Nanobody design against a Brevundimonas RelE/ParE family toxin

The target is a type II toxin-antitoxin system RelE/ParE family toxin from Brevundimonas, or possibly one domain of it: MSFEIRFSVAARADQQRLLDFIGEKSPNAAEHAYSVLLDAFRQLTEFPLSGRSVGSSRVYVTRFGQGGYVIKYRVYDDVVLVSRIFHSRENWRR

The starting binder is a nanobody, numbered sequentially along its chain: QVQLVESGGGLVQVGGSLRLSCVVSGSVSSSYNIGWYRQAPGKRREMVADILSNGVTFYAGSVKGRFTISRDNAKKTSYLQMNNVKPEDTGVYYCRLIGERMYWGQGTQVTVSS

All structures and outcomes here are computed, and none has been checked by measurement.

1. Is F58P, in the binder's CDR2, likely to make it stickier toward the target? Prediction: No, likely less sticky. F58 lies against the target's helical residues L19, A30, E31 and Y34, whereas proline reaches only E31 and Y34. Its small ring probably covers too little of this surface. The starting design stays.

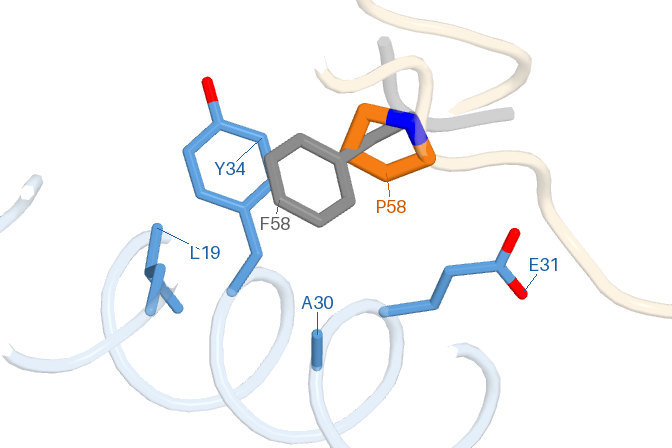
F58P beside target L19, A30, E31 and Y34, with the old side chain gray, the new one orange and target residues blue. Throughout, dashed lines are the polar contacts of just the one model drawn; the description keeps to bonds found in a majority of the models.

2. What would you expect G99Y/R101W, both in CDR3, to do to the strength of binding? Prediction: Probably nothing, so neither is kept. Y99 preserves the backbone hydrogen bond to target R12. W101 gives up arginine's salt bridge with target E4, but escapes the like charge of R6 and rests against E4, R6 and V79. Binder M102 gains a backbone hydrogen bond with target I5. These gains and losses may cancel.

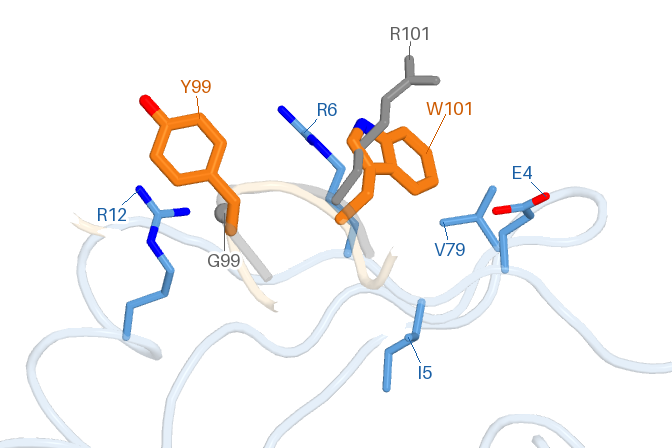
G99Y/R101W with target E4, I5, R6, R12 and V79.

3. Does the N54E/R96I/E100Y variant show enhanced affinity over the best design so far? Prediction: No, greatly diminished, and it is dropped. Beforehand, N54 in CDR2 hydrogen-bonds to target D20, while in CDR3, R96 grazes target Y34 and L38 and E100 pairs its backbone with target F7. The variant cannot be placed reliably on the target. A glutamate near D20 could be repelled, but no single replacement can be blamed.

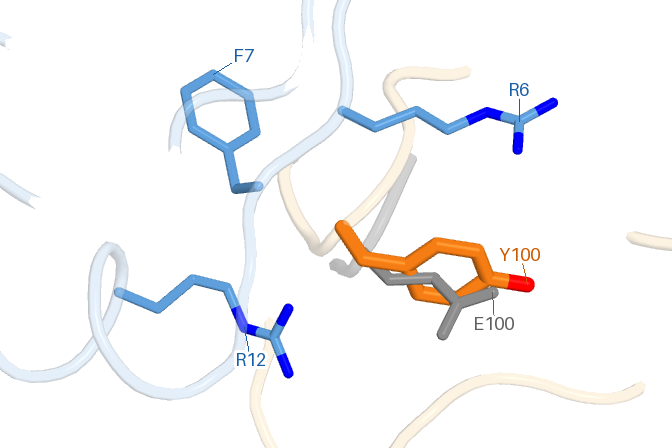
E100Y laid onto the earlier design's pose, with target R6, F7 and R12.

4. Suppose someone swapped in R101I. Would that be an upgrade for binding? Prediction: No, a large downgrade, so R101 stays. Isoleucine still touches E4 and R6 on the target's strand but cannot form the salt bridge to E4. Tryptophan also lacked that bridge in round 2, so charge is probably only part of the story. A broad ring, or the accompanying Y99, may have compensated where a short, branched side chain cannot.

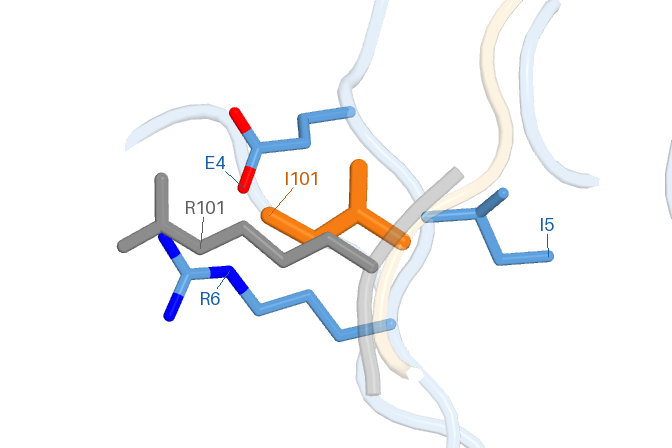
R101I with target E4, I5 and R6.

5. What does L52F/G99F/E100D do to the interaction with the target? Prediction: It tightens the interaction, and all three are carried forward. In CDR2, F52 adds target L19 to leucine's contact with Y34. In CDR3, F99 leans on target R12 in place of glycine's backbone hydrogen bond, and D100 keeps the backbone pairing with target F7. Elsewhere, binder Y59 gains a backbone hydrogen bond to target E31, and binder M102 reaches target F41. More buried surface may explain the gain, though the credit cannot be divided.

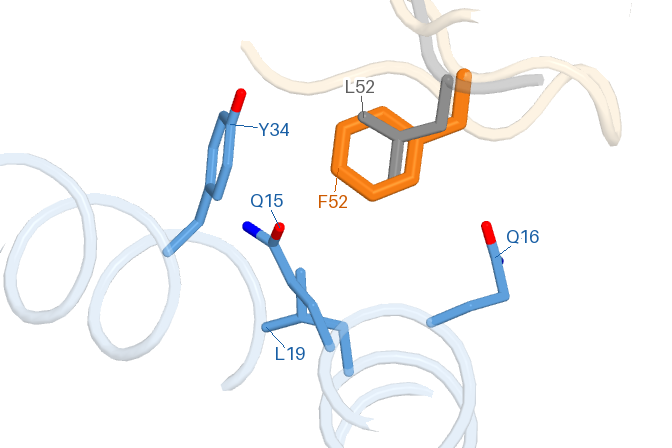
L52F with target Q15, Q16, L19 and Y34.

6. Does the F52W/I98Y variant retain less affinity than the best design so far? Prediction: No, it retains about the same, and is not adopted. W52 adds contact with target Q16 and a hydrogen bond to Y34. In CDR3, I98 touches target F7, while Y98 also reaches L38 and F41 and hydrogen-bonds to Q15. However, binder M47, F58 and M102 lose touch with target L38, L19 and F41, respectively. The larger rings seem to gain ground at their neighbors' expense.

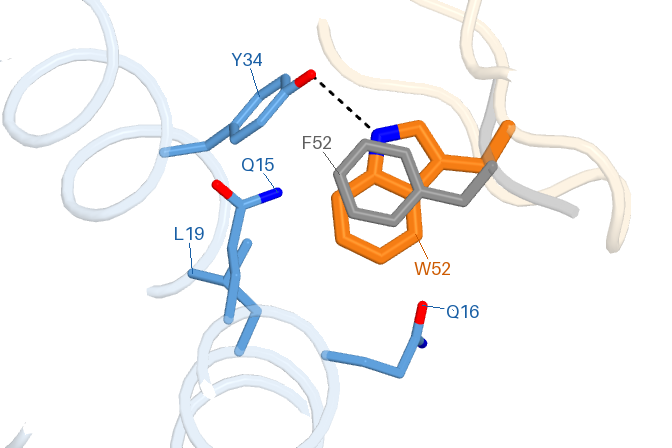
F52W with target Q15, Q16, L19 and Y34.

7. Is F52Q/F58Y likely to make the binder stickier? Prediction: Yes, likely stickier, and this becomes the best design so far. Q52 only brushes target Q16, L19 and Y34, giving up phenylalanine's closer fit, and binder M47 loses target L38. Y58 covers the same target residues as F58: L19, A30, E31 and Y34. Its hydroxyl may suit this partly polar surface, but the contacts do not explain the improvement.

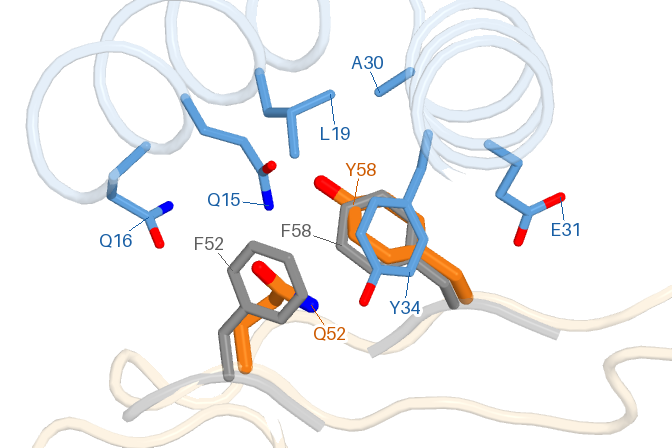
F52Q/F58Y with target Q15, Q16, L19, A30, E31 and Y34.

8. What would you expect Y58L to do to the strength of binding? Prediction: Probably weaken it, so Y58 remains. Leucine keeps target E31 and Y34 and picks up S35, but loses L19 and A30. The binder's hydrogen bonds from Y59 to target E31 and from K64 to target N28 also disappear, despite new contacts between binder N33 and target Y34. Together with the proline result, this suggests the site prefers a flat aromatic ring to a merely hydrophobic group.

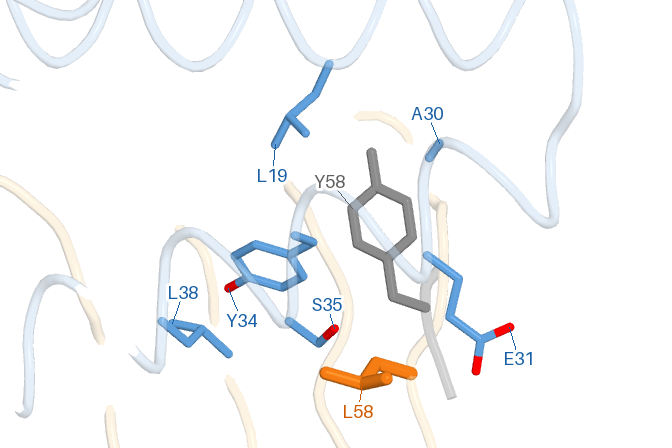
Y58L with target L19, A30, E31, Y34, S35 and L38.

9. Does the Q52F variant show enhanced affinity over the best design so far? Prediction: No, comparable, and Q52 is retained. Phenylalanine restores close contact with target L19 and Y34, and binder M47 settles against target Y34 and L38, to no clear benefit. Because this undoes half of round 7 without erasing its gain, F58Y is the likely source of that improvement.

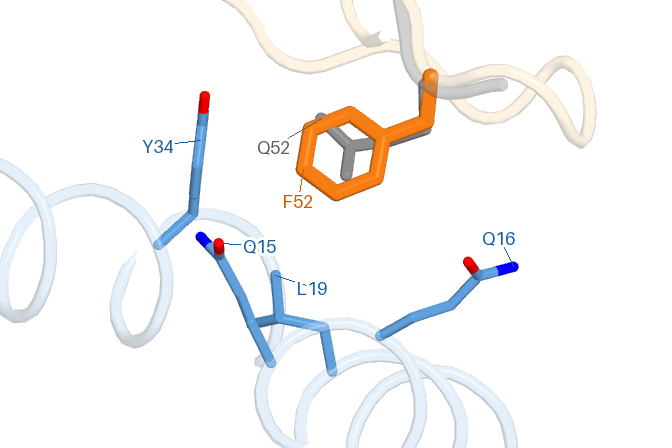
Q52F with target Q15, Q16, L19 and Y34.

10. Suppose someone swapped in S31D, in CDR1. Would that be an upgrade for binding? Prediction: No, more of a wash, so it is left out. Serine has no lasting contact with the target, while aspartate forms a salt bridge with target R12. An ion pair at the edge of an interface often barely repays the water it displaces, which may be the case here.

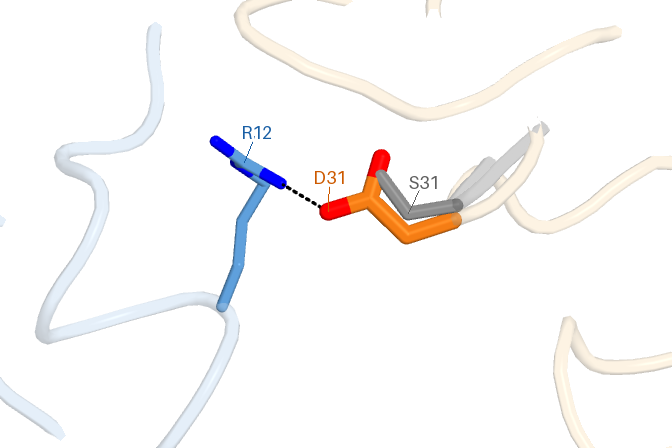
S31D with target R12.

11. What does D50Y/Y59F, both in CDR2, do to the interaction with the target? Prediction: It loosens the interaction greatly, and both are discarded. D50 normally sits against target Y34 and hydrogen-bonds to it, while Y59 bonds to target E31 through its backbone. The variant has no dependable bound position. Phenylalanine could in principle keep a backbone bond, so the bulky Y50 is the likelier cause, though this round does not separate them.

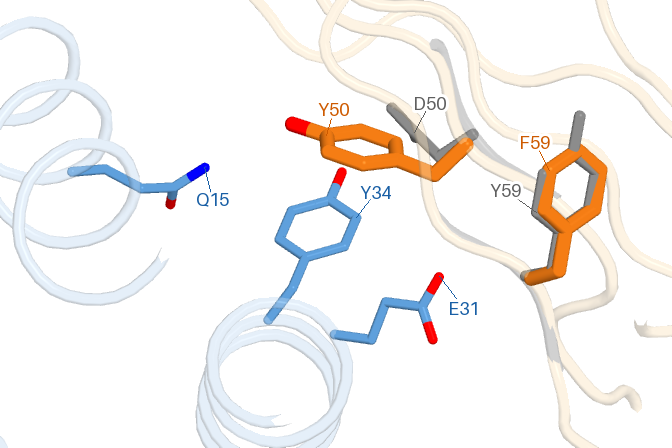
D50Y/Y59F laid onto the earlier design's pose, with target Q15, E31 and Y34.

12. Does the I98M variant retain less affinity than the best design so far? Prediction: No, it holds more, and M98 is carried forward. Methionine keeps isoleucine's contact with target F7 and extends to F41, although binder M102 loses target I5 and F41. Tyrosine also reached F41 in round 6, alongside F52W, without a net gain. The advantage may therefore lie in how a slender, flexible chain fits against the two target rings.

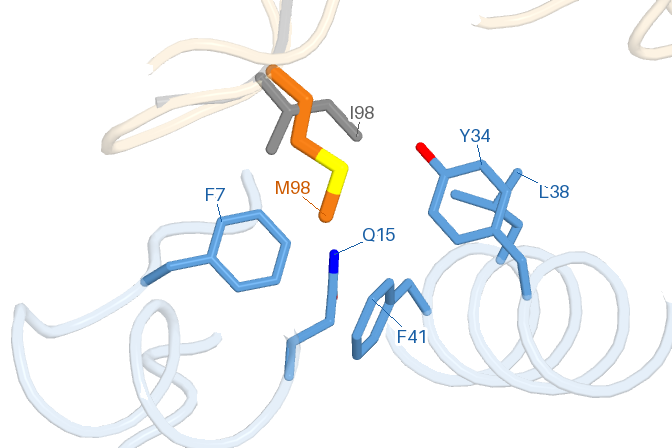
I98M with target F7, Q15, Y34, L38 and F41.

13. Is D50E likely to make the binder stickier? Prediction: No, likely far less sticky, so D50 stays. Glutamate has the same charge and still touches and hydrogen-bonds to target Y34, and binder M102 even regains target I5 and F41. The contacts do not account for the loss. Perhaps the space beside Y34 is too tight for anything longer than aspartate, which would also fit round 11.

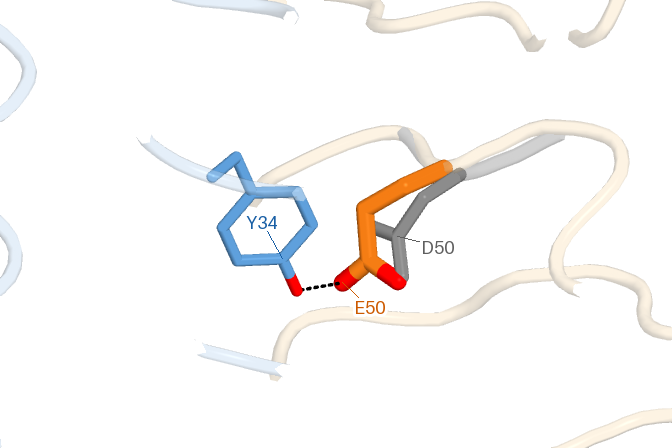
D50E with target Y34.

14. What would you expect S53V/F99N/D100F to do to the strength of binding? Prediction: Probably weaken it a great deal, and none is kept. In CDR2, V53 loses serine's faint contact with target Q16. N99 trades the ring lying on target R12 for a backbone hydrogen bond. F100 preserves the pairing with target F7 and spreads onto S8, V9 and R12. Losing an acid near the positive R12 could be costly, but the three effects are entangled.

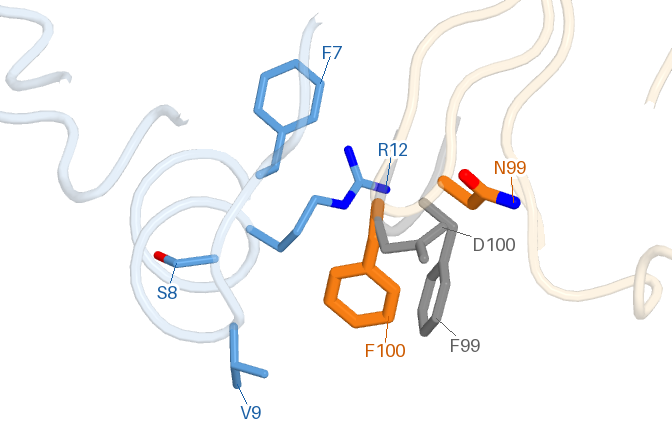
F99N/D100F with target F7, S8, V9 and R12.

15. Does the Y58E variant show enhanced affinity over the best design so far? Prediction: No, sharply diminished, so tyrosine is retained. In the current design, Y58 covers target A30, E31 and Y34. With glutamate, no convincing complex emerges. Removing the ring and placing a negative charge beside target E31 probably both hurt.

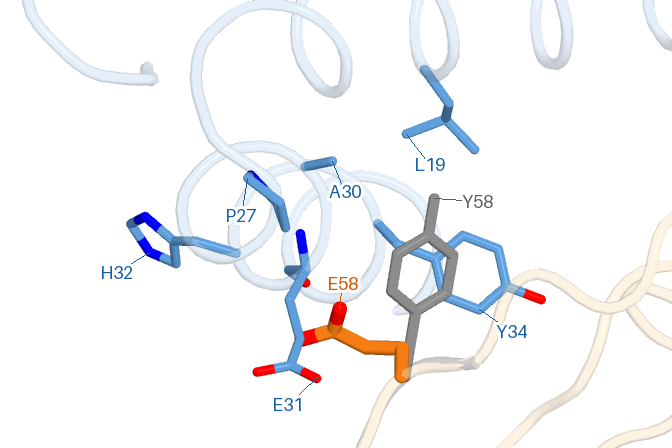
Y58E laid onto the earlier design's pose, with target L19, P27, A30, E31, H32 and Y34.

16. Suppose someone swapped in R96S/D100K. Would that be an upgrade for binding? Prediction: No, a severe downgrade, and it is set aside. R96 only skims target Y34 and L38, and D100 pairs with the backbone of target F7, yet without them the binder's placement becomes uncertain. K100 may be repelled by target R12, or R96 may support the shape of CDR3. Round 3 also changed both positions, so neither is isolated.

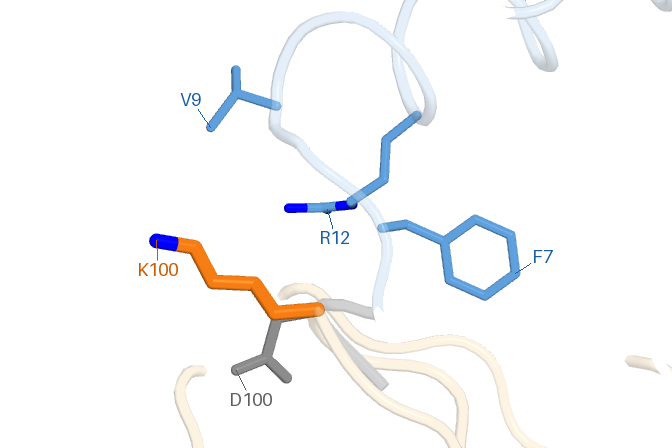
D100K with target F7, V9 and R12.

The best design overall comes from round 12. It carries L52Q/F58Y/I98M/G99F/E100D and is predicted to bind far better than the start, with a confidently modelled interface.

Final sequence: QVQLVESGGGLVQVGGSLRLSCVVSGSVSSSYNIGWYRQAPGKRREMVADIQSNGVTYYAGSVKGRFTISRDNAKKTSYLQMNNVKPEDTGVYYCRLMFDRMYWGQGTQVTVSS

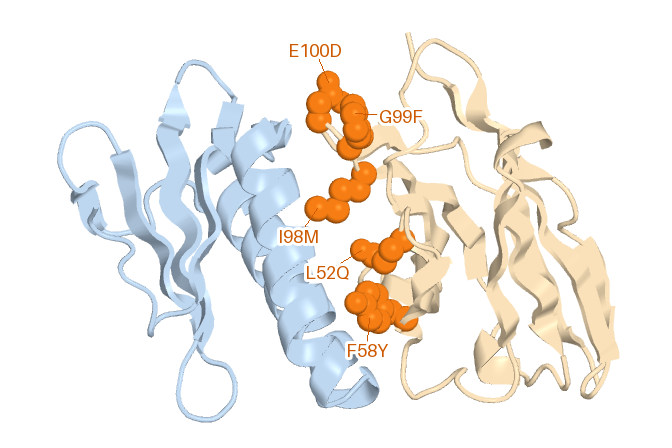
The final complex, with the target pale blue, the binder pale orange and side chains that differ from the start as orange spheres.

The predictions favor a binder that holds both the target's helical surface around Y34 and its strand from E4 to F7. On the helical side, they favor a short aspartate at binder position 50, hydrogen-bonded to target Y34, and an aromatic ring at 58, preferably tyrosine, over target A30, E31 and Y34. Binder Y59 and K64 add polar links to target E31, and position 52 accepts glutamine or phenylalanine about equally.

Along the strand, the predictions favor methionine at binder position 98 against target F7 and F41, and arginine at 101 paired with target E4, with M102 also resting on F7. The best design has an acidic residue at 100, whose backbone pairs with target F7, and phenylalanine at 99 on target R12, although neither was tested alone.

The predictions argue against lengthening binder D50, putting proline, leucine or glutamate at 58, or using isoleucine at 101. They also advise caution in replacing R96 or the acid at 100, since every combination that did so fared far worse. Extra contacts alone, whether from larger rings or a peripheral salt bridge, do not reliably improve predicted binding.